Biochemist: The target is a carrier domain-containing protein from Acetobacteraceae, possibly just one domain of it. Its sequence is: MLQLAAIPSIPHLPRLRTVLCDVLGVPHAKASLDLDLAEALACDEHDRHEVVVAMDVHYGIAVRDDEVEACETIADILRLVAAKHAQERRLYN

The starting design is a 67-residue minibinder: SAEAKVRRFLRLVEAVPTTMREMAEEYAREGLSPEEARRRIDEWAERVDPVLADLGRRVLRVVEAAQ

The two are predicted to dock like this:
């Protein structure tokens, strides 16, 4: 019933791509918003933990593992990161 | 592979001081005192991973002492 997501600008989008490519082993050319996170992680829970910690460190946030598990695409991750960043660090604009 | 995982961990350790500095700069723009900014950054670091936070602070100390 709500759901016109006005997603805040994500600071440093190129940094997010770099982080995800480093952790997932995905070439930058393939790091699109449509990338299926589950297929990219085609591995156990350990790799998901690495993604979570990397995002927390690089963005100064604290995302839980279950929140990452709900994401299906890179766009989902970007929305989650943007929401956490705004929640925890208060973006003004 | 184990080598790749170690490299990624080391990159995370190296990134922590950079994030701490960026947070401190952001808090300074918001008008927080250095002491209050430090407290918030320490709280964030403990929520993420206390071991990484401790290593990141040690790296920052070494870098600052070299200046």
């Amino acid at each position: 019933m709500l759901q016109l997501a006005a997603i805040p600008s994500i600071p440093h989008l190129p940094r997010l791509r770099t982080v995800l490519c480093d952790v997932l082993g995905v070439p930058h050319a393939k790091a699109s918003l449509d990338l299926d996170l589950a297929e990219a992680l085609a591995c156990d829970e350990h790799d998901r933990h690495e993604v979570v910690v990397a995002m927390d460190v690089h963005y100064g946030i604290a995302v839980r593992d279950d929140e990452v598990e709900a994401c299906e695409t890179i766009a989902d991750i970007l929305r989650l990161v943007a929401a956490k960043h705004a929640q925890e660090r208060r973006l003004y604009n | 592979s184990a080598e790749a995982k170690v490299r990624r961990f080391l990159r995370l350790v190296e990134a922590v001081p950079t994030t701490m500095r960026e947070m401190a700069e952001e808090y300074a723009r918001e008008g927080l005192s250095p002491e209050e900014a430090r407290r918030r950054i320490d709280e964030w670091a403990e929520r993420v991973d206390p071991v990484l936070a401790d290593l990141g602070r040690r790296v920052l100390r070494v870098v600052e002492a070299a200046q």

Where does it sit?

Structural biologist: Its first two helices cover a largely helical site. The target's Ala54, Val57 and the loop around Gly60 form a nonpolar center, bordered by charged residues such as Glu50, Asp56, Glu88 and Arg89. All structures and effects here come from computational predictions of the interface, not from measurements.

Biochemist: Call the best design so far the template. What about Arg11 to Ala, Arg47 to Glu and Leu52 to Arg together?

Structural biologist: Arg11 pairs with target Asp22, Arg47 meets target Ala62 and Glu88, and Leu52 grazes target Val53 and Val57. The mutant is predicted to bind worse, with no reliable placement. Glu47 may repel Glu88, though the three effects cannot be separated.

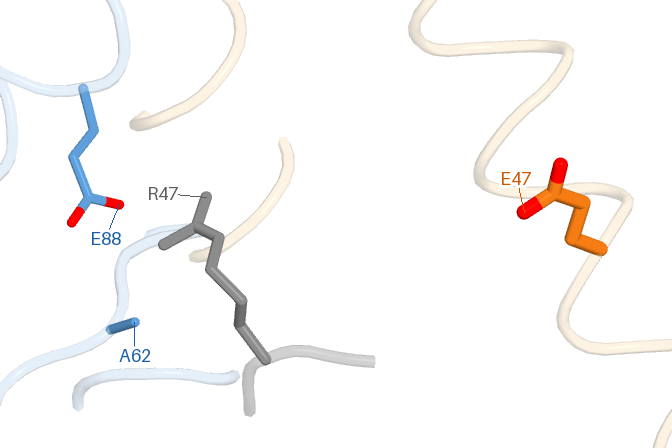
Arg47 to Glu, overlaid on the template pose near target Ala62 and Glu88, with the old side chain gray, the new one orange and target residues blue. The close-ups each come from a single predicted structure, whose polar contacts are dashed; the discussion ignores those that don't recur across predictions.

Biochemist: And Val51 to Lys, in the second helix?

Structural biologist: Val51 has no consistent target partner, yet the mutation is computed to be strongly unfavorable. No dependable pose emerges, so contacts don't explain it.

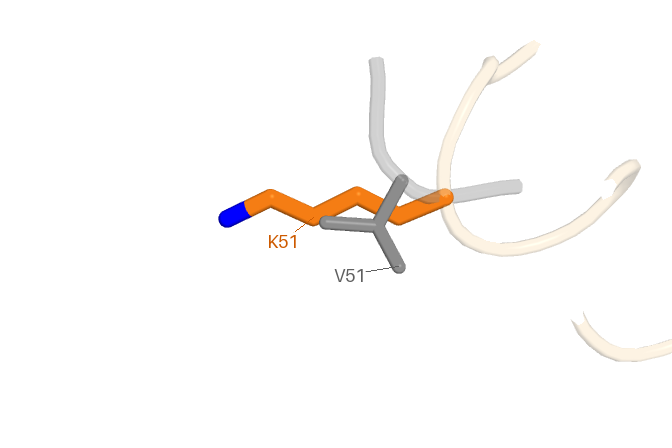
Val51 to Lys, with no target residue close enough to draw.

Biochemist: What does Ala15 to Glu do in the first helix?

Structural biologist: Ala15 lightly brushes target Val57 and His58. The change is expected to hurt binding badly, perhaps because a larger, charged group fits poorly beside that valine.

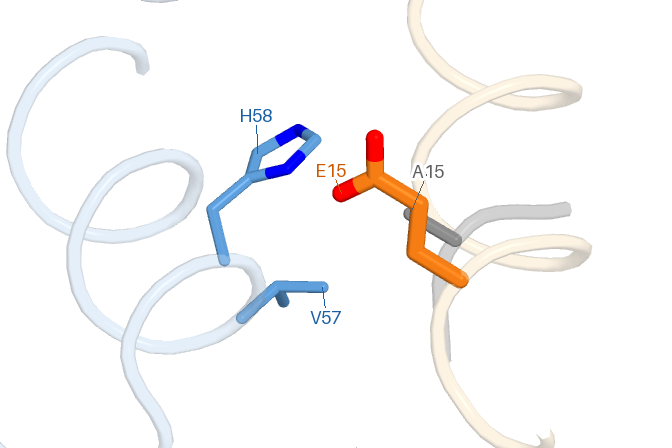
Ala15 to Glu, overlaid near target Val57 and His58.

Biochemist: How about Val48 to Lys?

Structural biologist: Val48, in the second helix, rests against target Asp56. Lysine is predicted to diminish binding sharply. Despite the nearby acid, there may be too little room for so long a side chain.

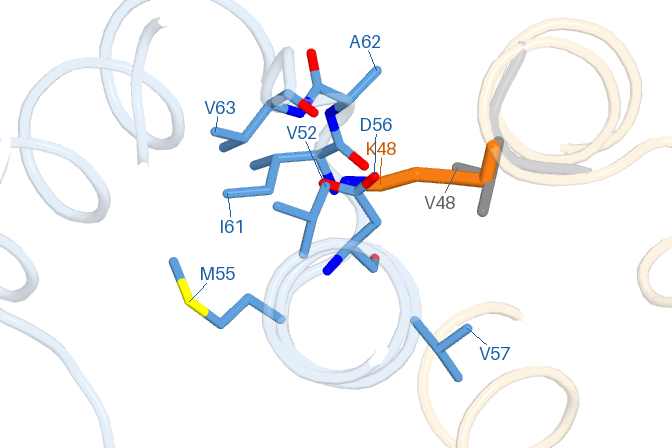
Val48 to Lys, overlaid near target Asp56, Val57 and Ile61.

Biochemist: And Arg11 to Gln alone?

Structural biologist: Arg11 forms a salt bridge from the first helix to target Asp22. This mutant is predicted to bind far worse. Glutamine is polar but neutral, which suggests the charge matters in this template.

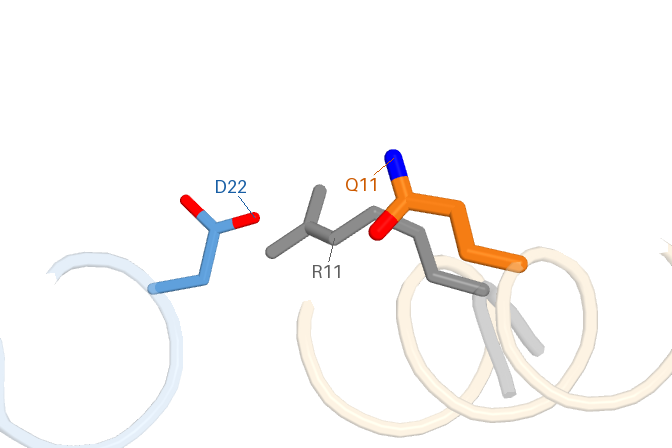
Arg11 to Gln, overlaid near target Asp22.

Biochemist: Take Lys5 to Asn, Arg8 to Ala and Glu22 to Asp, all in the first helix.

Structural biologist: Lys5 and Arg8 pair with target Glu50, Arg8 also touches target Val23, and Glu22 pairs with target Arg15. The set is computed to be very unfavorable, plausibly because Glu50 loses its positive partners.

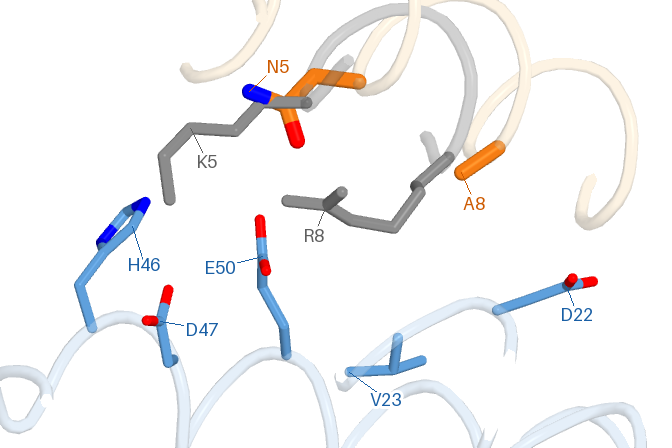
Arg8 to Ala and Lys5 to Asn, overlaid near target Val23, Asp47 and Glu50.

Biochemist: What of Arg8 to Met, Glu26 to Met and Arg47 to Ile?

Structural biologist: The original residues bridge to target Glu50, Arg89 and Glu88, respectively. Replacing them is expected to hurt greatly. Nonpolar side chains probably cannot substitute for ion pairs on this charged rim.

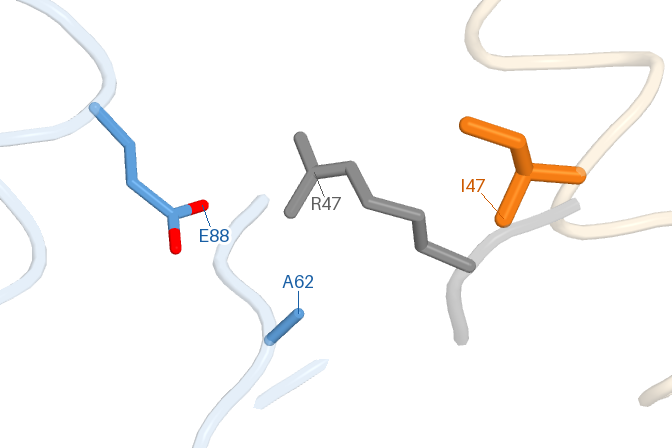
Arg47 to Ile, overlaid near target Ala62 and Glu88.

Biochemist: How does Ala15 to Thr fare?

Structural biologist: Alanine just reaches target Val57 and His58, and the threonine mutant is predicted to bind much worse. Together with the glutamate result, that suggests little tolerance for added bulk or polarity here.

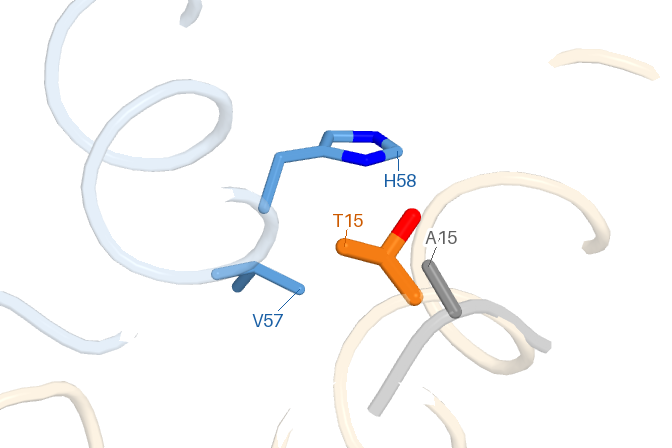
Ala15 to Thr, overlaid near target Val57 and His58.

Biochemist: And Ala15 to Thr with Lys5 to Leu and Glu26 to Leu?

Structural biologist: Ala15 borders target Val57, while Lys5 and Glu26 pair with target Glu50 and Arg89. The combination is predicted to diminish binding severely. Threonine alone could account for that, though losing the charges may contribute.

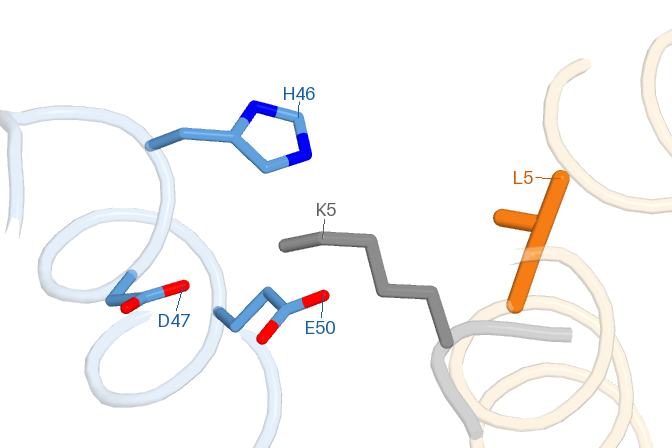
Lys5 to Leu, overlaid near target His46, Asp47 and Glu50.

Biochemist: Consider Thr19 to Asp, Met23 to Arg and Glu26 to Asp.

Structural biologist: Thr19 lies against target Val57 and hydrogen-bonds to its backbone, Met23 covers target Gly60 and Arg89, and Glu26 pairs with that arginine. The mutant is computed to be highly unfavorable. Aspartate cannot normally donate threonine's hydrogen bond, and Arg23 may repel Arg89, but neither cause is isolated.

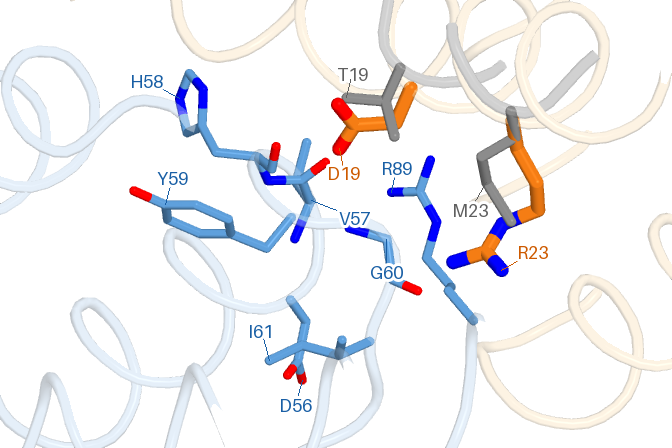
Thr19 to Asp and Met23 to Arg, overlaid near target Val57, Gly60 and Arg89.

Biochemist: What about Lys5 to Pro, Glu22 to Arg and Glu26 to His?

Structural biologist: Their salt-bridge partners on the target are Glu50, Arg15 and Arg89, in that order. This mutant is predicted to bind far worse. Charge matching probably suffers, and proline could also disturb the helix.

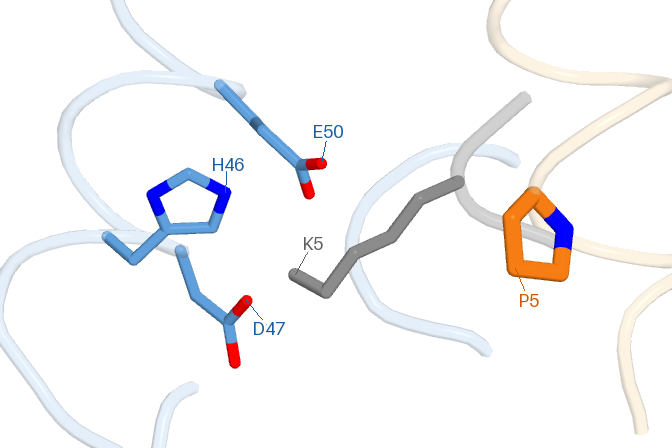
Lys5 to Pro, overlaid near target His46, Asp47 and Glu50.

Biochemist: And Arg58 to Met, in the second helix?

Structural biologist: Arg58 makes no lasting contact with the target. The mutation is predicted to boost binding, so this mutant becomes the template. Met58 settles against target His49, binder Leu55 now meets target His49 and Glu50, and binder Val51 reaches target Val53, while binder Val48 loses its contact with target Asp56. A flexible, uncharged side chain may let this stretch of helix sit closer.

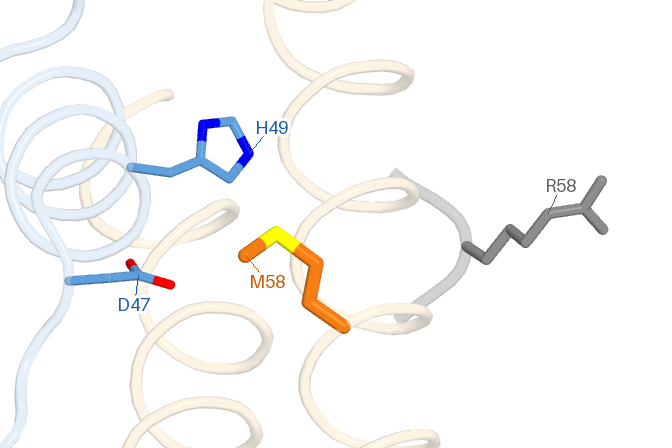
Arg58 to Met near target Asp47 and His49, with the old binder overlaid on the new pose.

Biochemist: With Met58 kept, what does Glu26 to His do?

Structural biologist: Glu26 still pairs with target Arg89. Histidine is expected to hurt considerably, and the complex can no longer be placed reliably. As a lone mutation, it points to the value of that salt bridge.

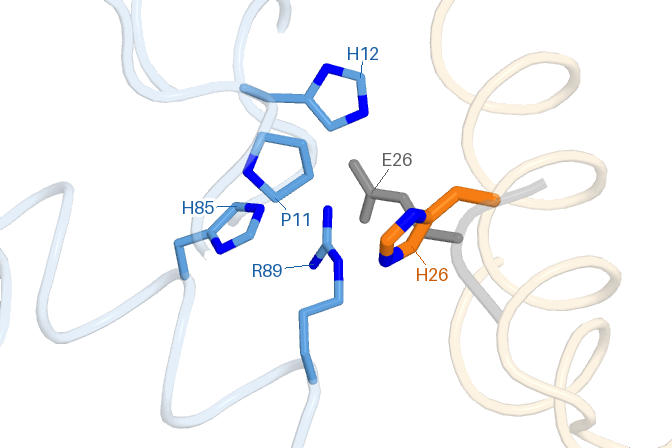
Glu26 to His, overlaid near target His12, His85 and Arg89.

Biochemist: How about Lys5 to Leu, Glu26 to Thr and Leu55 to Tyr?

Structural biologist: Lys5 engages the target's Glu50 and Glu45 backbone, Glu26 its Arg89, and Leu55 its His49, Glu50 and Val53. The set is computed to be strongly unfavorable. Lost ion pairs might suffice, so any crowding by tyrosine remains uncertain.

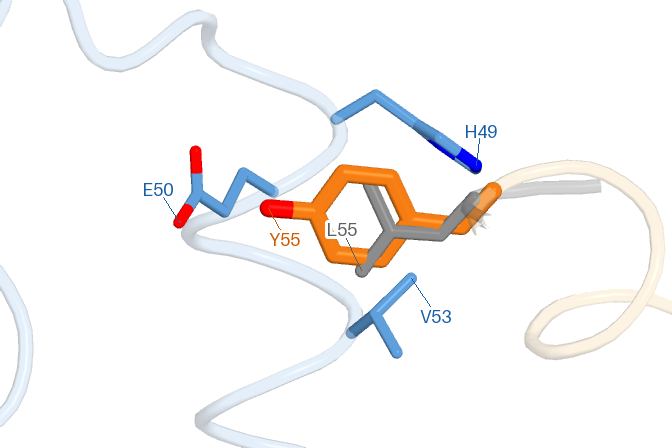
Leu55 to Tyr, overlaid near target His49, Glu50 and Val53.

Biochemist: And Val51 to Lys on this template?

Structural biologist: Val51 now leans on target Val53. The mutant is predicted to bind much worse. Lysine may give up that nonpolar contact without settling into a compensating interaction in this setting.

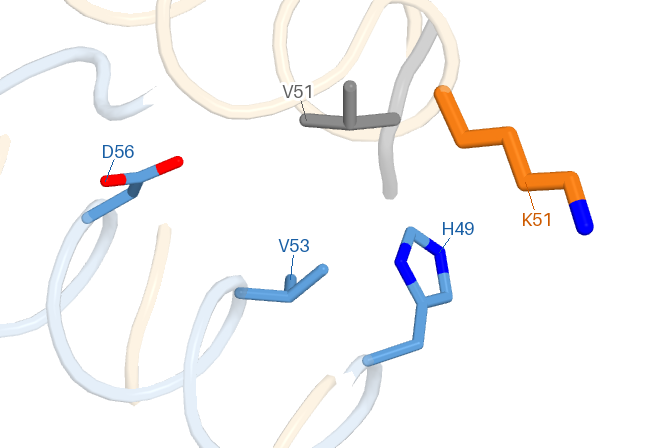
Val51 to Lys, overlaid near target His49, Val53 and Asp56.

Biochemist: What happens with Tyr27 to Lys?

Structural biologist: Tyr27, in the first helix, lies against target Arg89. The swap is predicted to diminish binding greatly, likely because a repelling charge replaces an aromatic surface suited to arginine.

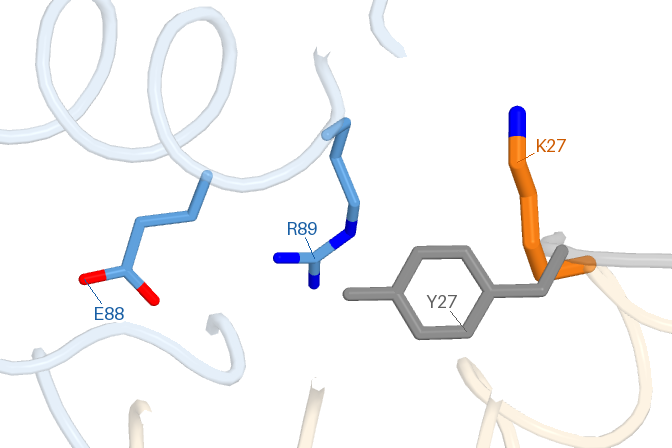
Tyr27 to Lys, overlaid near target Glu88 and Arg89.

Biochemist: And Met23 to Trp?

Structural biologist: Met23 also touches target Arg89. Tryptophan is expected to hurt badly. Its rigid rings may not fit a space that flexible methionine can adapt to.

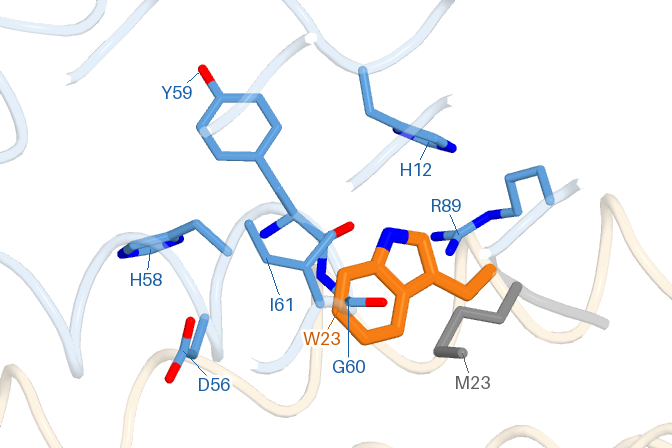
Met23 to Trp, overlaid near target Tyr59, Gly60 and Arg89.

Biochemist: What about Trp44 to Glu?

Structural biologist: From the second helix, Trp44 spans target Val57, Gly60 and Ile61 and hydrogen-bonds to the Ile61 backbone. Glutamate is computed to be very unfavorable, presumably because it offers neither the broad surface nor the hydrogen-bond donor.

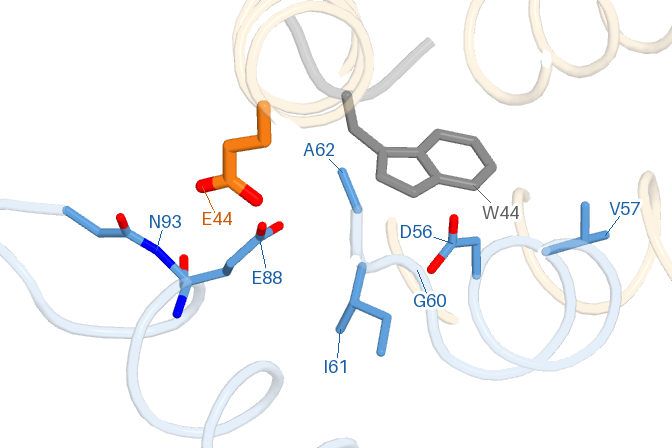
Trp44 to Glu, overlaid near target Val57, Gly60 and Ile61.

Biochemist: And Asp49 to Met, Val51 to Lys and Asp54 to Arg together?

Structural biologist: In the second helix, Asp49 has no regular partner, Val51 contacts target Val53, and Asp54 skims target His49. This mutant is predicted to bind far better and becomes the template. Lys51 forms a salt bridge with target Asp56 and backbone-mediated hydrogen bonds with target His49 and Val63. Arg54 pairs with target Glu45 and Asp65 and rests on His49, while Met49 finds no steady partner. Binder Arg8, Val48 and Leu52 also gain contacts with target Asp22, Asp56 and Val53, respectively.

Lys51 alone is computed to be unfavorable on both earlier templates, so context seems decisive. Removing the nearby binder aspartates may free it to face the target's acids, but no single mutation can take the credit.

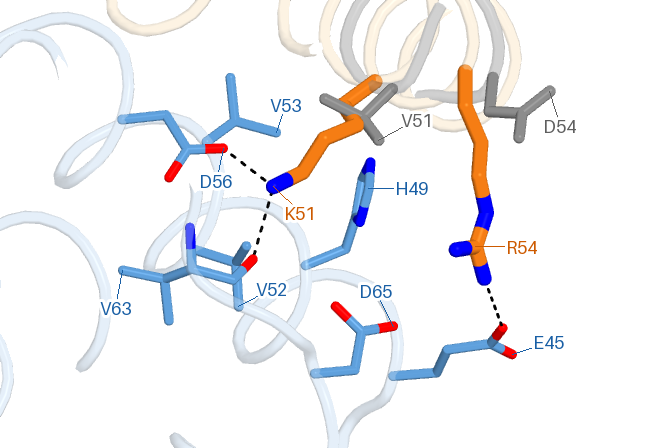
Val51 to Lys and Asp54 to Arg near target Glu45, His49, Asp56, Val63 and Asp65.

Biochemist: Which design is best overall?

Structural biologist: That one, carrying Asp49 to Met, Val51 to Lys, Asp54 to Arg and Arg58 to Met. It is predicted to bind far better than the start, with a confidently modelled interface. Its sequence is: SAEAKVRRFLRLVEAVPTTMREMAEEYAREGLSPEEARRRIDEWAERVMPKLARLGRMVLRVVEAAQ

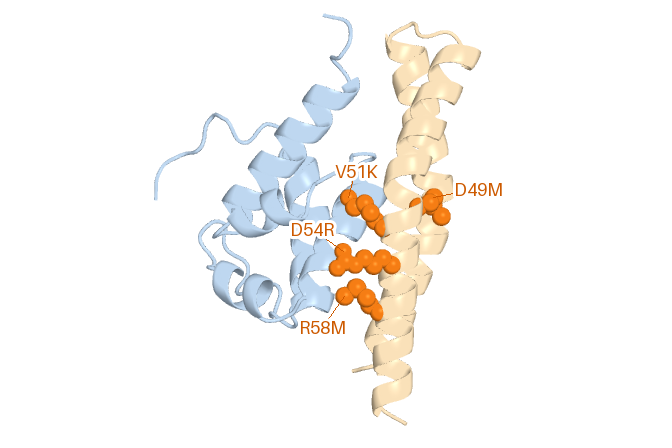
The final complex, with the target pale blue, the binder pale orange and side chains that differ from the start as orange spheres.

Biochemist: So what does this target want from a binder?

Structural biologist: The predictions favor a snug, mostly nonpolar center. Binder Leu12, Val16 and Thr19 cover target Val57, while Met23 and Trp44 meet the target's Gly60 loop, with the threonine and tryptophan also hydrogen-bonding to its backbone. Nonpolar Leu52, Leu55 and Met58 extend the binder's footprint across target Val53, His49 and His46.

Around that center, they favor complementary charges: binder Lys5 and Arg8 toward target Asp47 and Glu50, Arg47 toward target Glu88, and Lys51 with Arg54, introduced alongside Met49, toward target Asp56, Glu45 and Asp65. Target Arg89 is best served by binder Glu26 and aromatic Tyr27.

On the binder, they disfavor extra bulk at 15 or 23, lysine at 27 or 48, glutamate at 44, and lysine at 51 by itself. They also disfavor neutralizing Glu26 or, at least in the starting design, Arg11.